# Reading a Nanobody Interface Around D102

D102 is an acidic loop residue on the target, and much of this interface gathers around it. In the starting model, the binder meets it with an aromatic ring (F52), a hydroxyl (S54), a positive charge (R56) and the backbone of its longest loop. What does such a site reward, and what does it refuse?

The target is a DUF4878 domain-containing protein from Bacillales, and the sequence shown may be one domain of it. The binder is a nanobody. Every structure and outcome here is computed; none has been checked by a binding measurement.

Target sequence: MKRLVTVLLGTIWLAGCGSSGPAVEELDRVPREVEEAIETEHSLQMIDNGTASYLVFRTYLSVKPEFETRGSTLIIDLKEAPPKSDQIKTHVYKVETDWKLDTIETRINGEPAPFAVITSI

Starting nanobody: DVQLVESGGGLVNPGGSLRLSCAASGRTSRIYMMGWFRQAPGKEREFVVAIFRSGRTKDAVSLEGRFTISRDNAKNTVYLQINSLRPEDTAVYYCASSEIRFTPAELSESLFNYWGQGTLVTVSS

Predicted structure:
Amino acid sequence: MKRLVTVLLGTIWLAGCGSSGPAVEELDRVPREVEEAIETEHSLQMIDNGTASYLVFRTYLSVKPEFETRGSTLIIDLKEAPPKSDQIKTHVYKVETDWKLDTIETRINGEPAPFAVITSI
Amino acid sequence: DVQLVESGGGLVNPGGSLRLSCAASGRTSRIYMMGWFRQAPGKEREFVVAIFRSGRTKDAVSLEGRFTISRDNAKNTVYLQINSLRPEDTAVYYCASSEIRFTPAELSESLFNYWGQGTLVTVSS
């Protein structure tokens, strides 16, 4: 059975392009300073430690994040999906990007969702 | 930390122009954005304009493009050019800086870590 290798990355290289795109990864181990700054009463928050931004999303559902860049904006769409858990899950995404990106837009299931809190540590 | 010092405020006639300056010193390597806010008498402080490390700028739509920010990196200084001044532009103007590396599209004062003491702009009526 052949799997469709859909997309490792939409674009790897074009002639004359020298910048890197965003690096966004879900963390299994959250840095202690970031973990200590999580406010569990909020479903969506951002923590910035000066080297990276950490998106924290708390939900009972599984999450399939989608990422898109528009100009200087990173768009992150947090797509919730089954199965639903008995326990709320804390999803942490580390965002590293080059200097060309300066803003972030978050969506939950396609709908704009502002951060409840943004913390600098 | 970061210190911000505004200058250039004063009394101006309606229709005039004014340029404010804000010099940053201290740990300027963590400045990812600088901007201007203003507080008119009896009103909440509101966003005016900001410049990102990339050089991209963002202004408040309600100000109709009359406010322009620019930067001189050699001096760690940002400028606010105010054109076509109106009496309702009378306010204390604050310079602010952010160490938040990656901001939401909508800019609020909670995103800014360091603030100047402010400079008064008075537009005669």

Numbering runs sequentially along each chain, not by an antibody scheme. Each trial modifies the best design so far, and only a design that beats it is carried forward.

## Trial 1: I100T

What if the greasy I100, in CDR3, becomes a small, polar threonine?

Result: The variant comes out far behind in the prediction, so the start remains the best design so far. I100 packs on the target's I118 and S120. With T100 the model finds no dependable placement, so no new contacts can be read. Threonine probably offers too little greasy surface for I118.

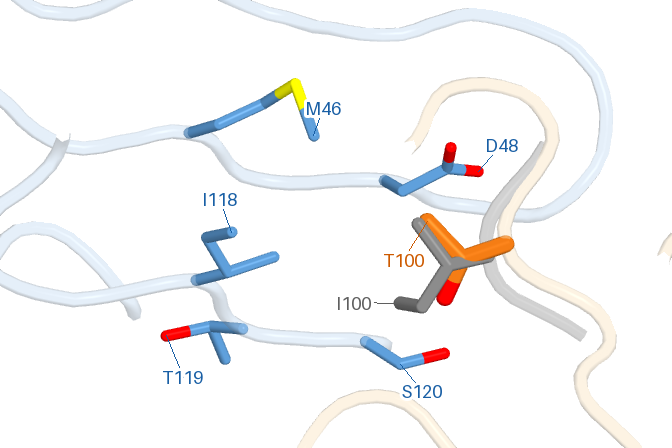
I100T in close-up, with the old side chain in gray, the new one in orange and target residues, including D48, I118 and S120, in blue. Dashes in these pictures mark polar contacts in a single prediction; some don't hold up in repeat predictions, and the text doesn't count them.

## Trial 2: R30L and I100F

Can a larger greasy residue serve at 100, with CDR1's R30 also made greasy?

Result: Predicted binding is weaker, and the pair is dropped. F100 reaches more of the target than I100 did, packing on D48, I118, T119 and S120. R30 made only light contact around N49, G50, S120 and I121, and L30 makes none that lasts. More contact at 100 does not rescue the pair, and the two effects cannot be separated.

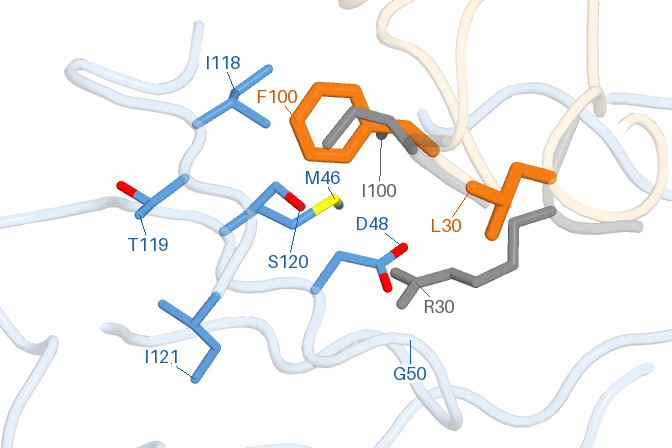
I100F and R30L beside target residues D48, G50, I118, S120 and I121.

## Trial 3: Y32H and S54D

What happens when Y32 in CDR1 becomes histidine and S54 in CDR2 becomes an acid?

Result: Predicted affinity decreases sharply, and the best design so far stands. Y32 hydrogen-bonds to the backbone of the target's G50, while S54 packs on W99 and hydrogen-bonds to D102. Neither replacement is placed reliably. A likely contributor is D54 bringing a negative charge towards D102, which is negative too.

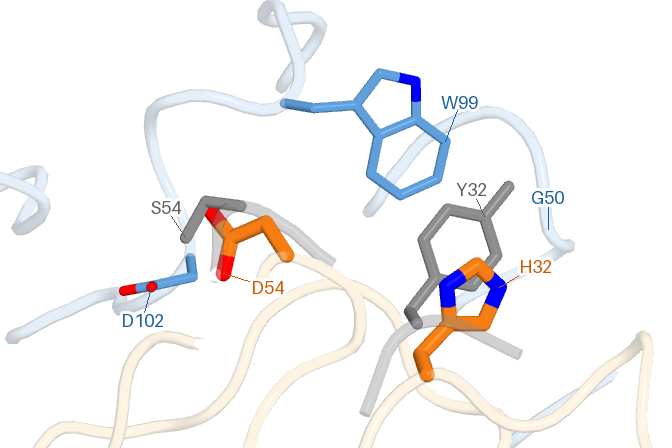
S54D and Y32H, drawn with target residues G50, W99 and D102.

## Trial 4: T103V and A105P

What if two neighbouring CDR3 positions turn to valine and proline?

Result: The pair comes out ahead in the prediction and becomes the best design so far. Binder residue 103 pairs backbone to backbone with the target's D102 and I104, and V103 keeps that pairing. A105 only grazed the target's T103 and I104, whereas P105 packs on T103 and E105. The added packing may help, but the trial cannot divide the credit.

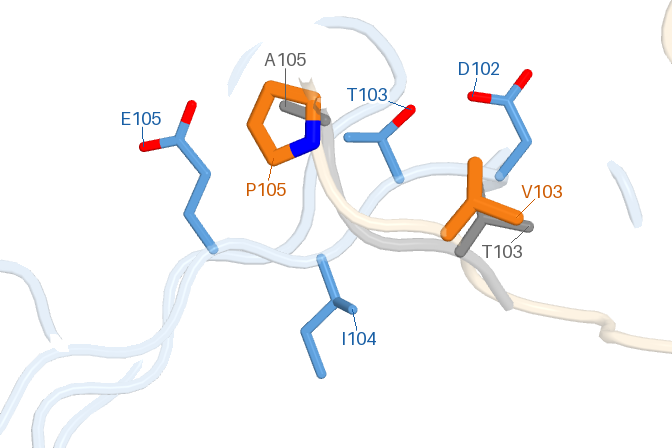
T103V and A105P, with target residues D102, T103, I104 and E105.

## Trial 5: R30N

Does CDR1 need the long, charged R30, or will a shorter polar asparagine do?

Result: The substitution is predicted to be harmful, and R30 stays. In this model R30 hydrogen-bonds to the backbone of the target's I121; N30 holds no steady contact. Y32's bond to the G50 backbone and R101's packing on D48 disappear as well. Asparagine is probably too short to replace the arginine's reach.

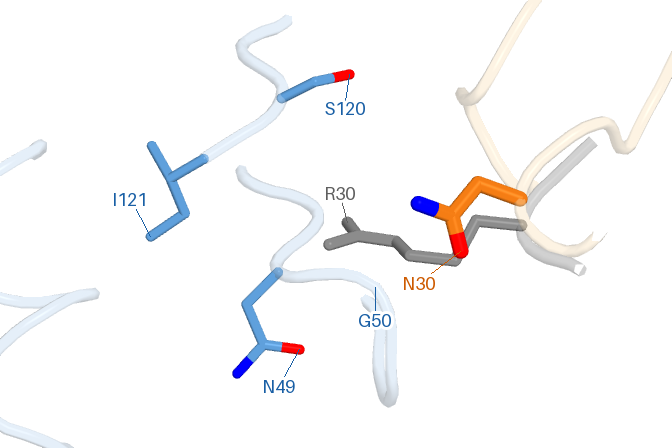
R30N near target residues N49, G50, S120 and I121.

## Trial 6: E99R

What does reversing the charge at E99, early in CDR3, do?

Result: Predicted binding is essentially unchanged, so the best design so far is kept. E99 hydrogen-bonds to the target's S120. R99 gives that up for light touches on D48, G50, S120 and I121. The E99 bond therefore seems to add little on balance.

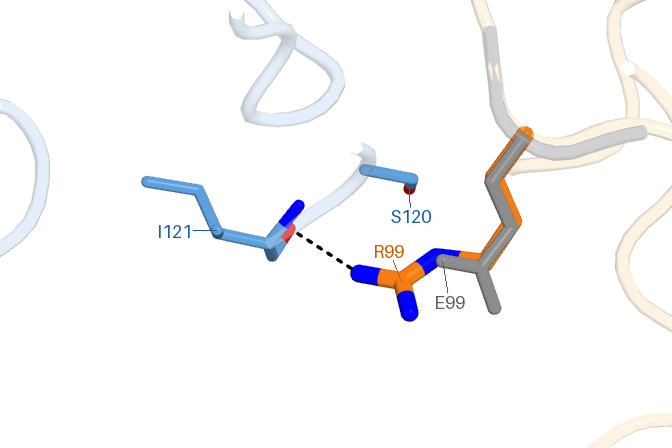
E99R beside target residues S120 and I121.

## Trial 7: S54G and R56Y

Can CDR2 lose its serine side chain and trade R56 for an aromatic tyrosine?

Result: The model predicts a large loss, and both original residues remain. S54 touches D102 only lightly here, but R56 forms a salt bridge with it, packs on S72 and hydrogen-bonds to S72 and the target's T103. Neither new residue has a trustworthy position. Tyrosine lacks the positive charge that faces D102, a plausible part of the cost.

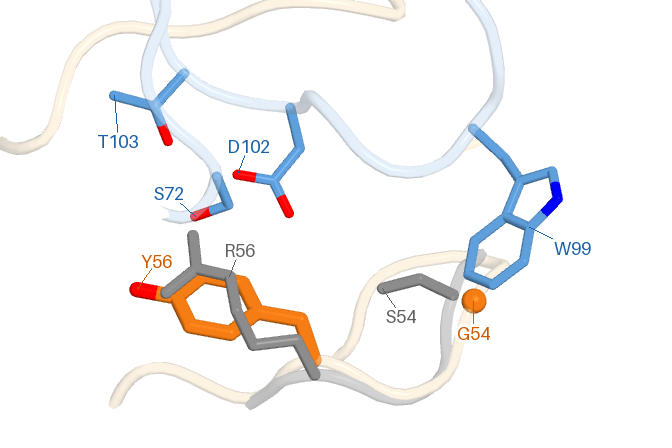
R56Y and S54G, the variant laid onto the earlier design's pose, with target residues S72, W99, D102 and T103.

## Trial 8: Y32Q and R56T

Would smaller, uncharged polar residues suit positions 32 and 56?

Result: The double variant comes out behind in the prediction and is not carried forward. Q32 preserves the hydrogen bond to the G50 backbone. T56 keeps a hydrogen bond to D102 but loses the salt bridge and the contacts with S72 and T103. R101 also lets go of D48 and T51, although F52 and S54 gain contacts. The shorter side chain at 56 may be part of the problem.

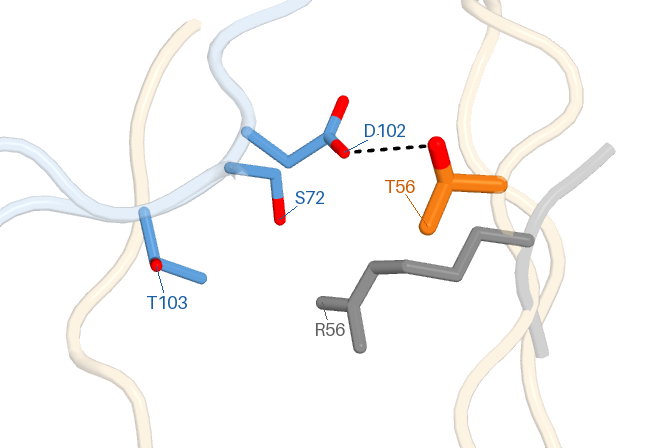
R56T with target residues S72, D102 and T103.

## Trial 9: R56K

If positive charge is what matters at 56, is lysine enough?

Result: Predicted affinity decreases, and arginine is retained. K56 still hydrogen-bonds to S72, but its salt bridge with D102 and its bond to T103 are gone. R101 stops packing on D48, and P105 stops packing on T103. Carrying a positive charge is evidently not sufficient in this model.

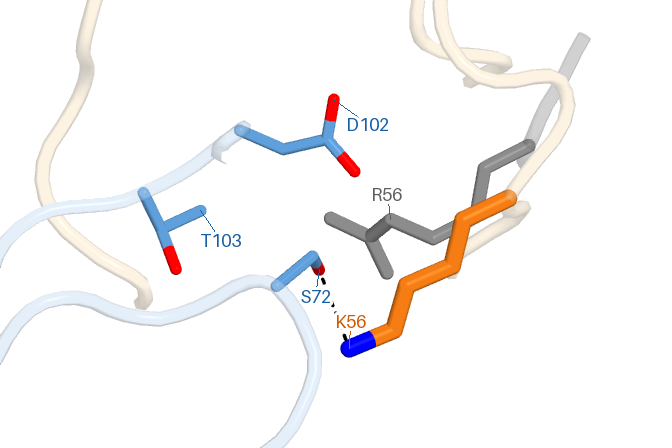
R56K with target residues S72, D102 and T103.

## Trial 10: V103A and P105W

Can V103 shrink while P105 grows into a tryptophan?

Result: The pair is predicted to be harmful, so V103 and P105 stay. A103 preserves the backbone pairing with D102 and I104. W105, despite its size, merely grazes I104, where P105 had packed on T103 and E105. Gains by F52, S54 and I100 do not make up the difference, and the trial cannot say which substitution costs more.

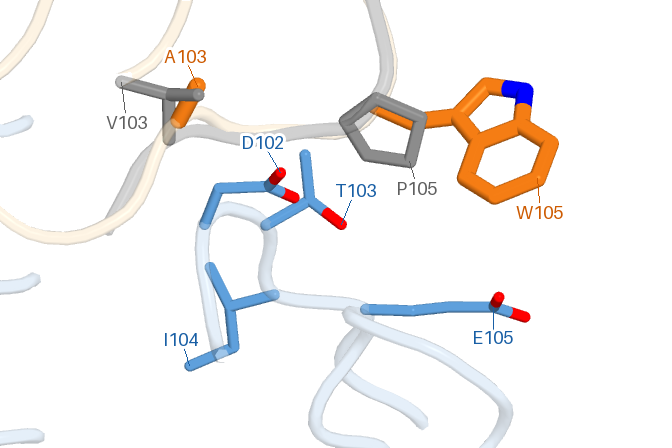
V103A and P105W beside target residues D102, T103, I104 and E105.

## Trial 11: F102I

What if F102, in the middle of CDR3, gives up its ring for a smaller, branched isoleucine?

Result: There is a large predicted gain, and I102 joins the best design so far. F102 packed on S53, V95, T97, L101, D102 and I104. I102 instead packs on M46, T97, D102, T103 and I104. R56 trades its bonds to S72 and T103 for one to the K100 backbone, and Y32 loses its bond at G50. A compact greasy side chain may simply fit better here, though the contacts do not fully explain so large a gain.

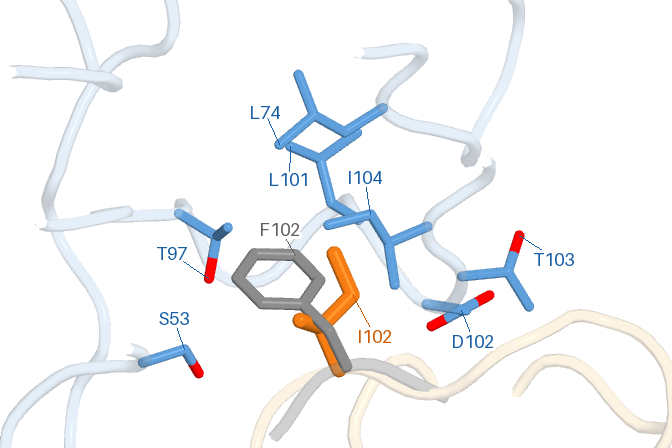
F102I among target residues S53, T97, L101, D102, T103 and I104.

## Trial 12: R56E and R101Y

What if CDR2's R56 turns negative and CDR3's R101 becomes tyrosine?

Result: Predicted binding is far weaker, and both arginines stay. E56 barely meets S72 and D102, where R56 had its salt bridge. Y101 keeps its backbone hydrogen bond to D48 but exchanges packing on D48, T51 and A52 for T97. Placing E56 near D102 sets like charges together, a probable cost, though the share due to R101Y is unknown.

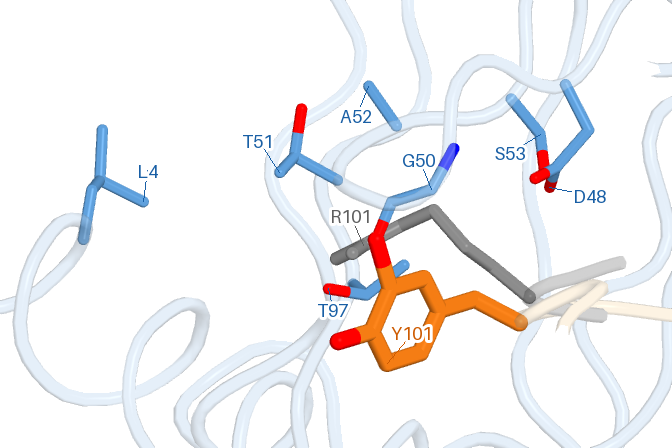
R101Y with target residues D48, T51, A52, S53 and T97.

## Trial 13: Y32N and F52I

Can two aromatic residues, Y32 and F52, be given up together?

Result: This pair falls behind in the prediction, leaving the best design so far in place. Y32 now only brushes G50, and N32 has no steady contact. F52 packs on D102 and T103, while I52 keeps only D102. Losing the broad ring at 52 may matter, but the pairing leaves that unproven.

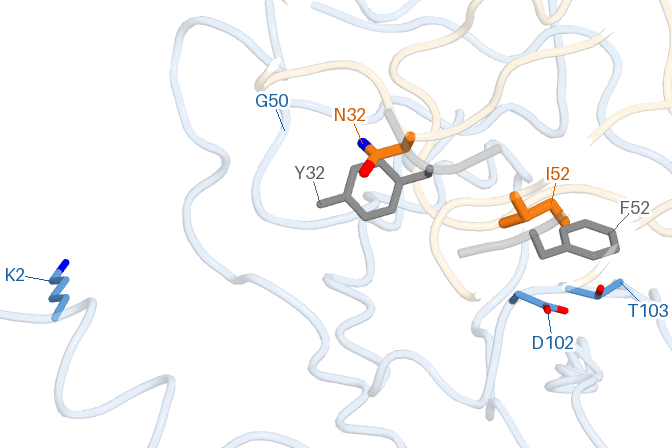
F52I and Y32N with target residues G50, D102 and T103.

## Trial 14: R101Y and N113R

How does tyrosine at 101 fare when N113, late in CDR3, becomes arginine?

Result: A large predicted loss follows, and neither substitution is kept. Y101 retains the backbone bond to D48 and packs on T51, A52, E96 and T97, but no longer on D48. R113 only grazes S120, to which N113 hydrogen-bonds. I100 also shifts from I118 to D48. New contacts at 101 evidently do not offset the combined disruption.

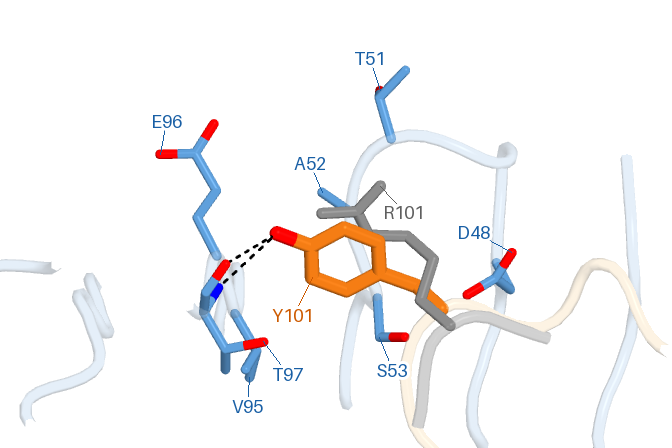
R101Y with target residues D48, T51, A52, E96 and T97.

## Trial 15: R101D and N113Y

What if R101 becomes an acid while N113 becomes tyrosine?

Result: The variant is predicted to be much worse, so R101 and N113 remain. D101 holds the backbone bond to D48 but loses the packing around it. Y113 packs on S120 in place of the hydrogen bond. D101 now sits close to D48 with the same charge, a likely source of repulsion.

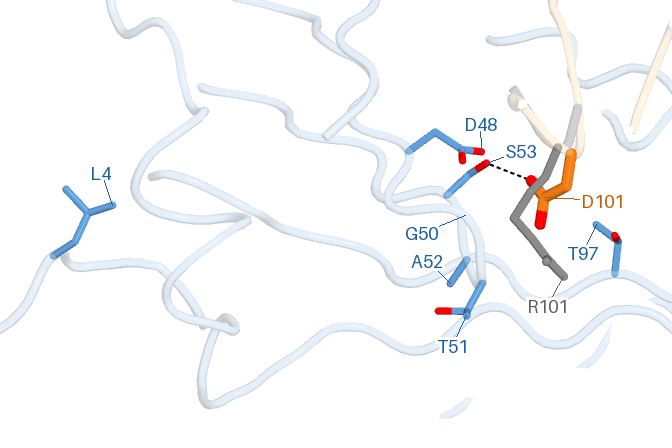
R101D near target residues D48, G50, T51, A52 and S53.

## Trial 16: P104F

Can the rigid P104 in CDR3 be swapped for a bulky phenylalanine?

Result: Predicted affinity drops steeply, and proline stays. P104 packs on the target's I118; F104 has no position the model supports. Greasiness alone is evidently not enough, and the larger ring may not fit.

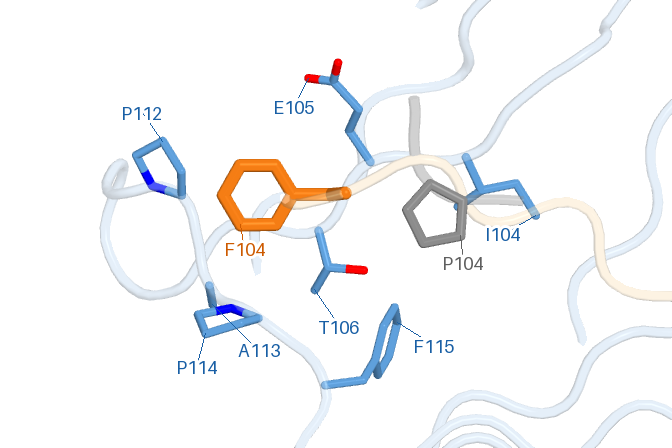
P104F, drawn with target residues I104, E105, T106, P114 and F115.

## Trial 17: R53D and R101W

Would a large aromatic at 101 work, alongside an acid at CDR2's R53?

Result: The two together come out far behind in the prediction, and the best design so far holds. Residue 53 has no steady contact before or after. W101 packs on V95, E96, T97, D98 and L101 and hydrogen-bonds to S53, but loses the backbone bond to D48. I100 also leaves I118. Contacts in a new place do not replace those around D48.

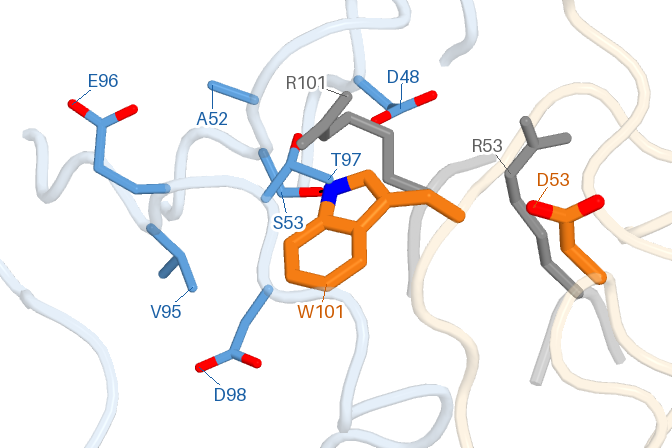
R101W and R53D with target residues D48, S53, V95, E96, T97 and D98.

## Trial 18: R56Q

With I102 in place, does position 56 still need its charge?

Result: Q56 is predicted to be harmless but brings no gain, so R56 is kept. R56 packs on S72, bonds to the K100 backbone and forms a salt bridge with D102; Q56 only grazes D102. Even R30's bond to I121 goes. The contacts alone would suggest a cost, so they do not explain this result.

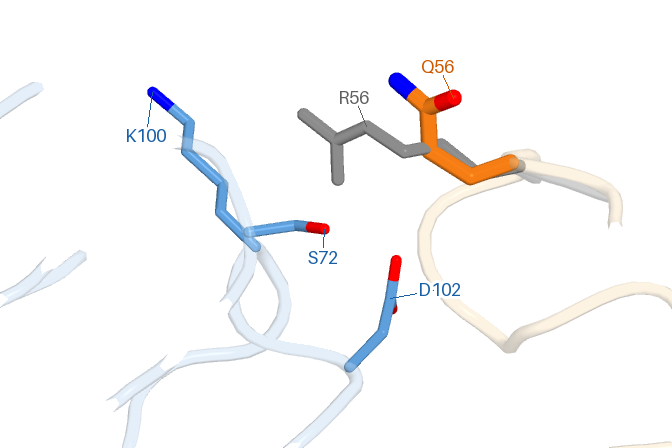
R56Q with target residues S72, K100 and D102.

## The overall best design

The best design is the one reached with F102I, carrying T103V, A105P and F102I together. Its predicted binding is far stronger than the start's.

Final nanobody: DVQLVESGGGLVNPGGSLRLSCAASGRTSRIYMMGWFRQAPGKEREFVVAIFRSGRTKDAVSLEGRFTISRDNAKNTVYLQINSLRPEDTAVYYCASSEIRIVPPELSESLFNYWGQGTLVTVSS

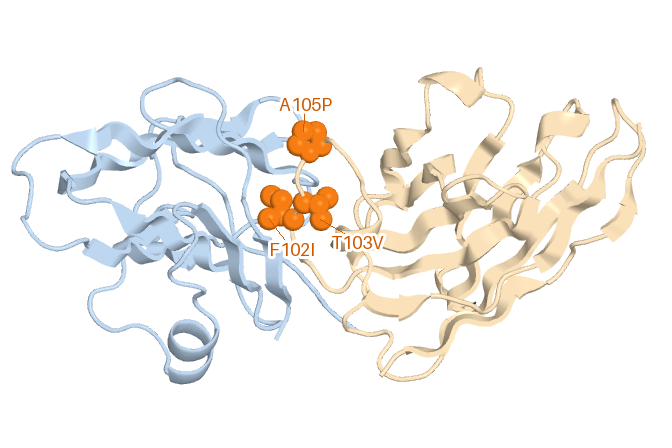
The whole final complex, with the target in pale blue, the binder in pale orange and the side chains that differ from the start as orange spheres.

## What this target wants from a binder

The predictions favor a CDR3 that is greasy but compact. Isoleucine at 102 is the clearest gain, set among M46, T97, D102, T103 and I104. I100 and P104 both pack on I118: threonine at 100 and phenylalanine at 104 are each strongly disfavored alone, while phenylalanine at 100 was tested only with R30L. Valine at 103 and proline at 105 are favored as a pair. The backbone pairing at 103 survives every side chain tried there.

Around D48, the predictions favor keeping R101. Tyrosine, aspartate and tryptophan all lose its packing on D48 and fare far worse, but each came with another substitution. N113, which bonds to S120, carries the same doubt.

Near D102, it seems wise to avoid added negative charge, as in S54D and R56E, though both came in pairs. R56 is a reasonable default rather than a strict need: lysine is disfavored in the earlier design, yet glutamine is tolerated once I102 is present. F52 is worth keeping for its packing on D102 and T103, with the caution that it was changed only alongside Y32.

At the edge, R30 is favored for its reach to I121, while E99 looks free to vary. Across the site, the number of contacts is a poor guide: several variants gain new ones and still fall behind.